Scientist: A lone tryptophan sits on a helix in this site on FAD assembly factor SdhE, from unclassified Gammaproteobacteria.

The target is: MQESRLRWLCRRGMKELDVVMTRYLDSCYAEADEADKKGFIALLEMPDPDLYSLLLGRKTCSNQNAEKVVRSIRDMARNG

The starting nanobody, numbered sequentially, is: EVQLQESGGGLVQAGGSLRLSCAASGSISEFSLRGWYRQAPGKQREVVAVILRSGRTKYVDSVKGRFTISRDNAKNTVYLQMNSLKPEDTAVYYCNVADLLTDSPDEWGKGTLVTVSS

Here is the predicted structure of the unmutated complex.
């Protein structure tokens, strides 16, 4: 239930966002601590333009939990 | 624990409109999401629309452009405006709230029947 709902929320219709958000869900979320889970959920709540700007590094987020998850997603993209 | 009660269902002709309301017994603003699901005869319950804590909305593809979810946090109420209704929209519509962070069970309303005649 929870995983399929989170996966549905990852799908935004922008391939770039869908891929990286889904990859984090598949690779990191289940083992994440509460702060990282809160950060990922905060990213899921963002409008597409805001999330895209964060992931491109064009802006930062005052939510420290969300910012940490952004860094993790960007690190995964570099190492992939 | 919060109790949810739907209203606004009924019989409507194809092309018509209905507005569903979901009144909560207490605050629902801190749940991760609130939304509407539906269950047609012989089918599994499916998501229709959600509105997240931040206000981000998401819809199932089949209702996109026709349905609008909204909320009034001061009234502990969630709405679903349904326009351009089709016979395929016939279902029992359920209000729901959930916390994405925990494994706590969702809170569900009892449902309101929407019947769309051709």
């Amino acid at each position: 239930m929870q995983e399929s709902r989170l996966r549905w929320l990852c799908r935004r219709g922008m391939k770039e966002l869908d891929v990286v958000m889904t990859r984090y869900l598949d690779s990191c979320y289940a083992e994440a601590d509460e702060a990282d889970k809160k950060g990922f959920i905060a990213l899921l709540e963002m409008p597409d333009p805001d999330l895209y700007s964060l992931l491109l590094g064009r802006k930062t987020c005052s939510n420290q939990n969300a910012e940490k998850v952004v860094r993790s997603i960007r690190d995964m993209a570099r190492n992939g | 624990e919060v109790q949810l009660q739907e209203s606004g269902g009924g019989l409507v002709q194809a092309g018509g409109s209905l507005r569903l309301s979901c009144a909560a017994s207490g605050s629902i603003s801190e749940f991760s999401l609130r939304g509407w699901y539906r269950q047609a005869p012989g089918k599994q319950r499916e998501v229709v629309a959600v509105i997240l804590r931040s206000g981000r909305t998401k819809y199932v593809d089949s209702v996109k452009g026709r349905f609008t979810i909204s909320r009034d946090n001061a009234k502990n109420t969630v709405y679903l405006q349904m326009n351009s209704l089709k016979p395929e929209d016939t279902a029992v519509y359920y209000c729901n709230v959930a916390d994405l962070l925990t494994d706590s069970p969702d809170e569900w309303g009892k449902g309101t029947l929407v019947t769309v005649s051709s």

How do they meet?

Colleague: Every structure and binding judgment here comes from computation rather than experiment. The nanobody's V47, V50 and K58 surround that tryptophan, W8. CDR2 meets SdhE around E45, while CDR3 spans its Q2, R5 and I41.

Scientist: The first round makes L52I/D99S/L100S in the nanobody. L52 touches SdhE's L9 and E45, D99's backbone hydrogen-bonds to Q2, and L100 rests against R5, L6, L9 and I41. What happens?

Colleague: The set is expected to reduce affinity, so the start remains the template, our running best. I52 keeps its partners, but S99 lets go and S100 only grazes R5. Lost hydrophobic packing may contribute.

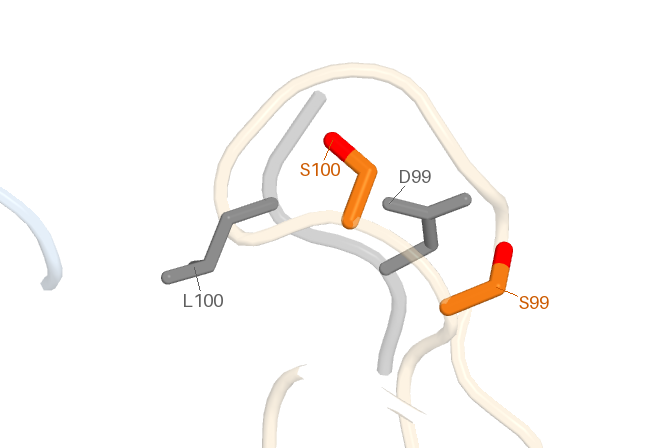
L100S and D99S, old binder overlaid on the new pose, with old side chains gray, new ones orange and no target residue (otherwise blue) close enough to draw. Throughout, dashed lines are the polar contacts of just the one model drawn; the description keeps to bonds found in a majority of the models.

Scientist: And V50F/R56E/L101K? V50 touches target W8, R56 bonds to the L9 and L44 backbones, and L101 contacts E34, K37, K38 and I41.

Colleague: Predicted affinity falls sharply. No reliable pose emerges, so contacts cannot explain why.

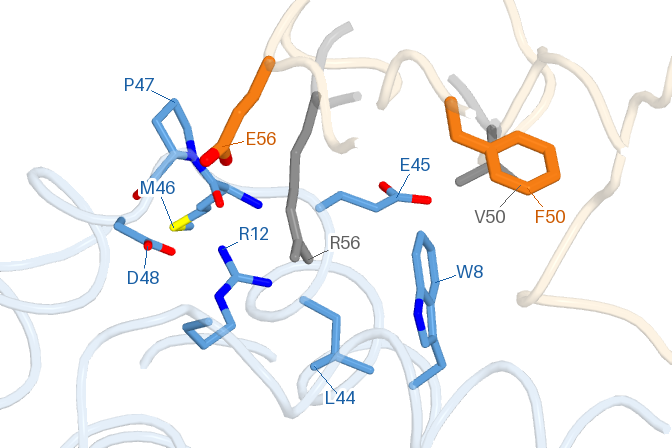
R56E and V50F near target W8, R12 and L44 through D48.

Scientist: What about R53K/D99Y/L101D? Besides those two CDR3 positions, it changes R53, which forms a salt bridge with target E45.

Colleague: Expected affinity is about unchanged. K53 hardly reaches E45, Y99 keeps the Q2 bond and D101 touches only K38. Position 99 may be tolerant because it bonds through its backbone.

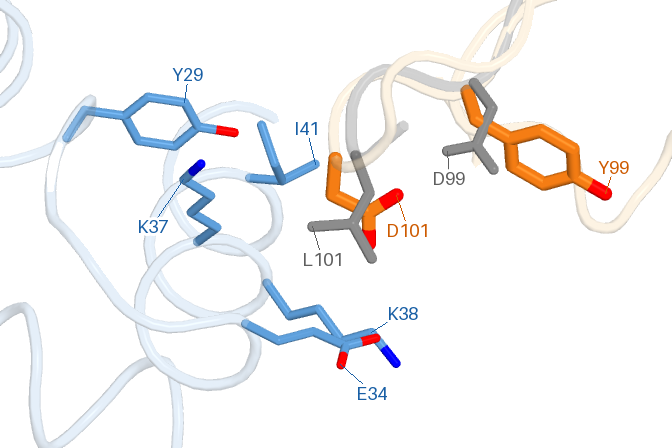
L101D and D99Y with target E34, K37, K38 and I41.

Scientist: Suppose L52F alone enlarges the leucine against target L9 and E45?

Colleague: Modelled affinity holds level, and the template stays. F52 adds target L44, but binder L33 and Y37 lose R5, perhaps cancelling the gain.

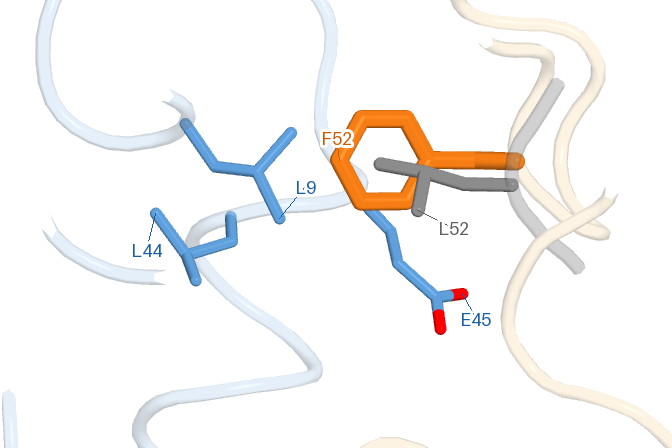
L52F beside target L9, L44 and E45.

Scientist: Binder A98 only brushes target R5. What does A98V do?

Colleague: It is expected to enhance affinity and enters the template. Valine packs against R5, plausibly filling space, while binder F31 gains target K38 and I41.

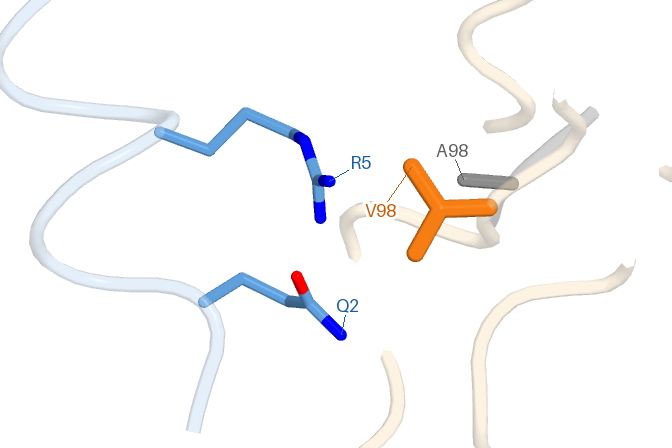
A98V beside target Q2 and R5.

Scientist: Next is I28L/S54L/R56Y. I28 has no lasting contact, S54 bonds to target E45, and R56 makes its backbone bonds close to target R12.

Colleague: Predicted affinity rises, and all three replacements carry forward. L54 lies against E45 and M46, while Y56 covers R12, E45, M46 and P47 and bonds backbone to backbone with E45. Broader packing and relief of repulsion between arginines probably help, though no replacement is isolated.

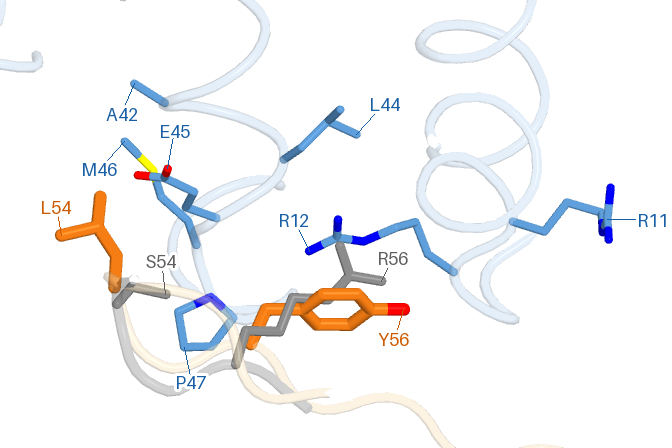
R56Y and S54L with target R12, E45, M46 and P47.

Scientist: How about L52N/L54R/K58I? The leucines share target E45, and K58 bonds to the W8 and R11 backbones.

Colleague: That is expected to reduce affinity greatly. Without a dependable pose, lost packing and hydrogen bonds are only a guess.

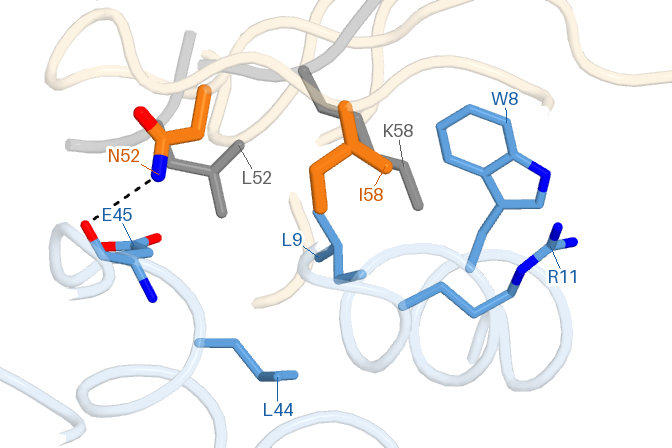
K58I and L52N near target W8, L9, R11 and E45.

Scientist: And L33V, shortening a residue that touches target R5 and L9?

Colleague: Predicted affinity scarcely moves, so L33 stays. Valine loses both contacts, suggesting they matter little.

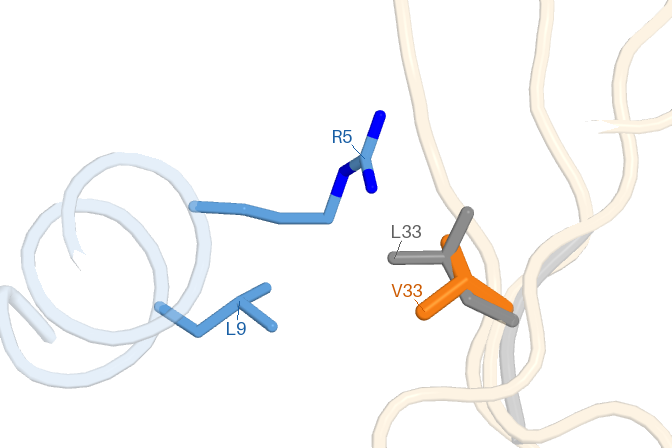
L33V with target R5 and L9.

Scientist: Consider S32G/R53S/Y56R. S32 skims target I41 and E45, R53 pairs with E45, and Y56 covers the patch around P47.

Colleague: A large drop in affinity is expected. G32 grazes E45, S53 hydrogen-bonds to it, and R56 packs broadly but puts positive charge near R12. That repulsion and the missing salt bridge could both hurt.

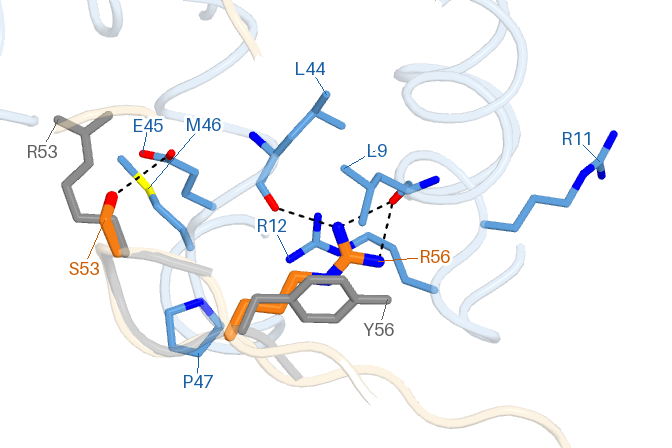
Y56R and R53S with target R12, E45, M46 and P47.

Scientist: What does L52F do in this template, where the leucine still touches target L9 and E45?

Colleague: Here it is expected to reduce affinity substantially. F52 again reaches L44, but binder R53 and L54 lose packing on E45, and L54 also leaves M46. The ring seems to disturb the remodelled loop.

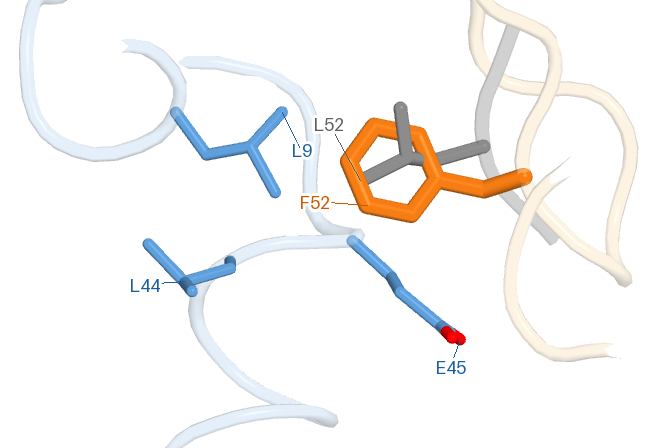
L52F among target L9, L44 and E45.

Scientist: And L100F, where leucine nestles among target R5, L6, L9 and I41?

Colleague: Computed affinity drops steeply. Phenylalanine keeps those partners, and only binder L33's contact with L9 disappears. Contacts explain little; the ring may simply fit poorly.

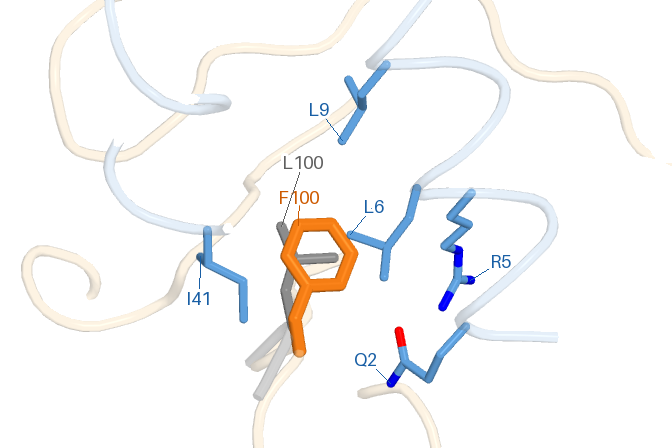
L100F among target R5, L6, L9 and I41.

Scientist: L54S/Y56R/V98A restores three starting residues. Currently L54 and Y56 cover target E45 and M46, and V98 touches R5. What follows?

Colleague: The combination is expected to reduce affinity. S54 and R56 regain bonds to the target backbone, but M46 and P47 are uncovered, R56 sits near R12, and A98 hardly meets R5. Any of these losses might contribute.

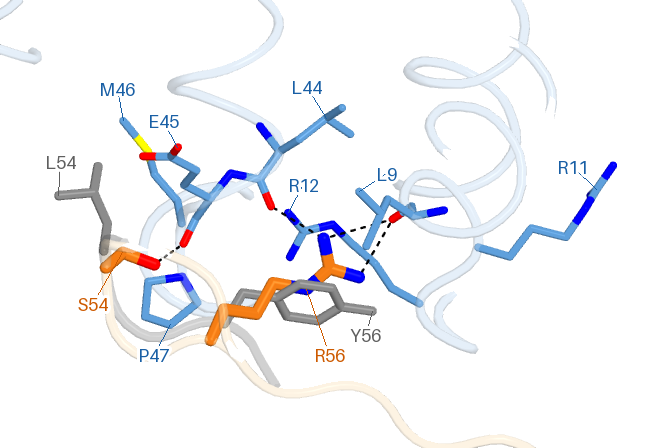
Y56R and L54S near target R12, E45, M46 and P47.

Scientist: What of R53W/D99L/T102S? R53 pairs with target E45, and the other two bond to Q2 through their backbones.

Colleague: Expected affinity is much lower. Both Q2 bonds survive, but W53 trades the salt bridge for a backbone bond, and binder G55 and Y56 lose their E45 bonds. That suggests trouble in CDR2.

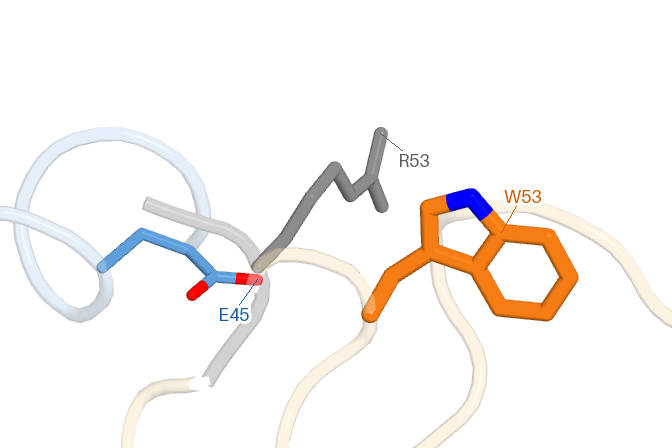
R53W beside target E45.

Scientist: And V98A alone, trimming the valine against target R5?

Colleague: It is expected to enhance affinity and becomes the template. Alanine scarcely reaches R5, but binder S32 gains a hydrogen bond to E45. Valine's earlier benefit apparently depends on context, and the triple reversion's loss now points to L54S/Y56R.

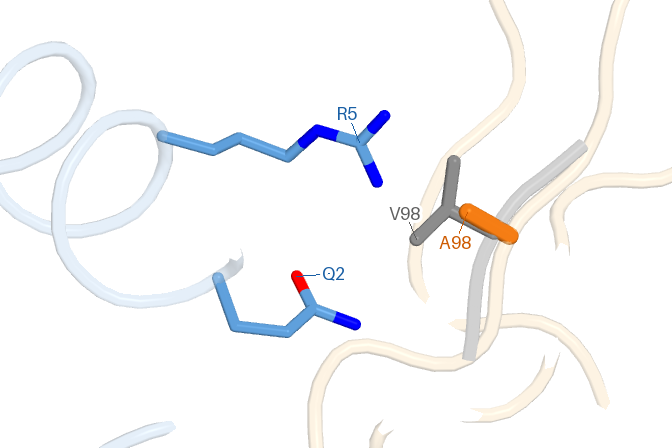
V98A beside target Q2 and R5.

Scientist: How does S32I/L52V/R53L fare? All three existing residues contact target E45.

Colleague: Predicted affinity plunges, with no trustworthy pose. Removing two polar partners from a carboxylate is a plausible cause.

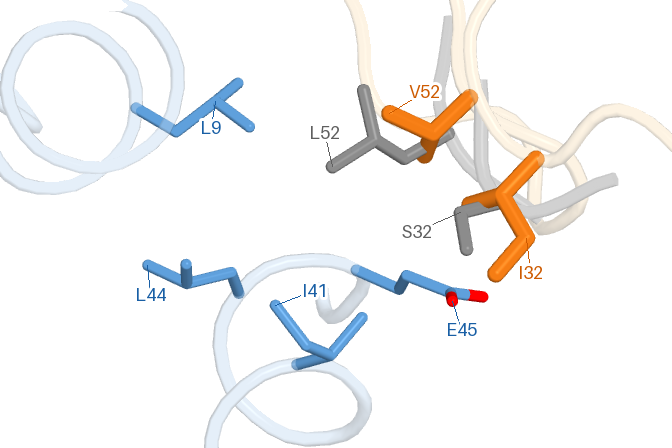
L52V and S32I near target L9, I41, L44 and E45.

Scientist: With A98 back, what about L52F at the contact with target L9 and E45?

Colleague: It is expected to reduce affinity greatly. F52 keeps both partners, but E45 loses its bonds to binder S32 and R53, possibly through crowding.

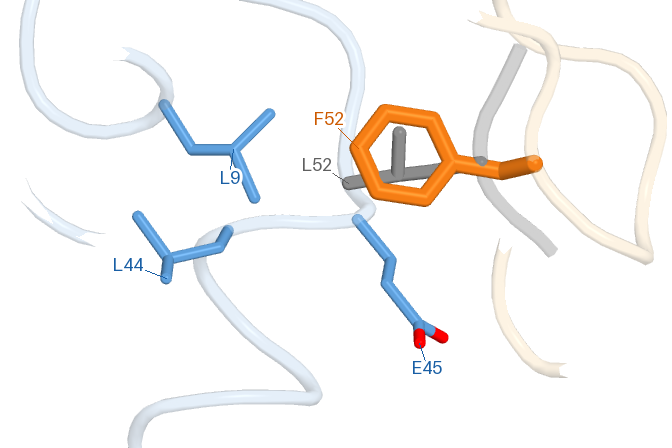
L52F with target L9, L44 and E45.

Scientist: And Y56V, replacing the ring over target R12, E45, M46 and P47?

Colleague: Modelled affinity falls far below the template's. Valine reaches only M46 and P47, and binder positions 32, 55 and 56 lose their E45 bonds. Being uncharged seems insufficient without tyrosine's reach.

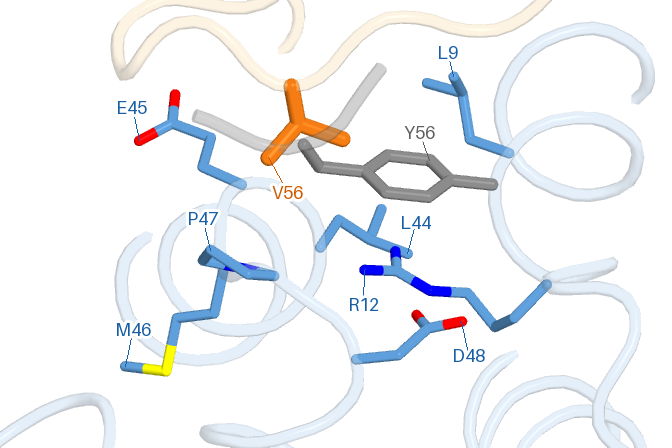
Y56V near target R12, E45, M46 and P47.

Scientist: Which design comes out best overall?

Colleague: The one carrying I28L/S54L/R56Y, which has a confidently modelled interface and is expected to enhance affinity greatly over the start.

Its sequence is: EVQLQESGGGLVQAGGSLRLSCAASGSLSEFSLRGWYRQAPGKQREVVAVILRLGYTKYVDSVKGRFTISRDNAKNTVYLQMNSLKPEDTAVYYCNVADLLTDSPDEWGKGTLVTVSS

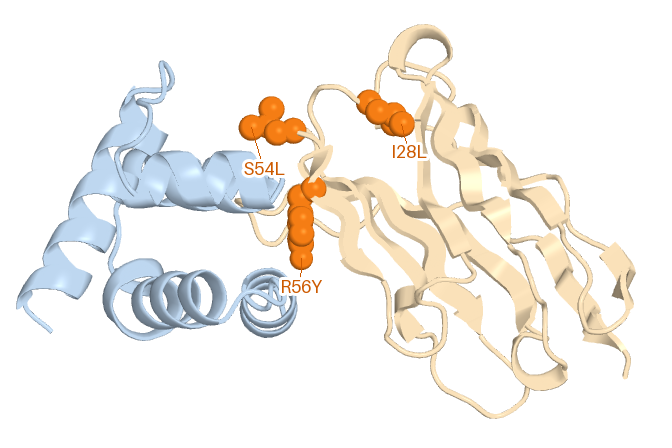
The final complex, target pale blue and binder pale orange, with side chains that differ from the start as orange spheres.

Scientist: So what does SdhE want from a binder?

Colleague: The predictions favor surrounding target E45 with a salt bridge from R53, a hydrogen bond from S32, and backbone bonds from G55 and Y56. They favor leucine at binder position 54 together with tyrosine at 56, covering target M46 and P47 without placing positive charge beside R12. Leucines at binder positions 52 and 100 suit the surface around target L9. The nanobody also retains V47, V50 and K58 on W8, and D106 paired with R5, though no round isolates their roles.

They argue against phenylalanine at binder position 100, or at 52 once CDR2 is remodelled, against valine at 56, and against combinations that strip this loop's polar contacts with target E45.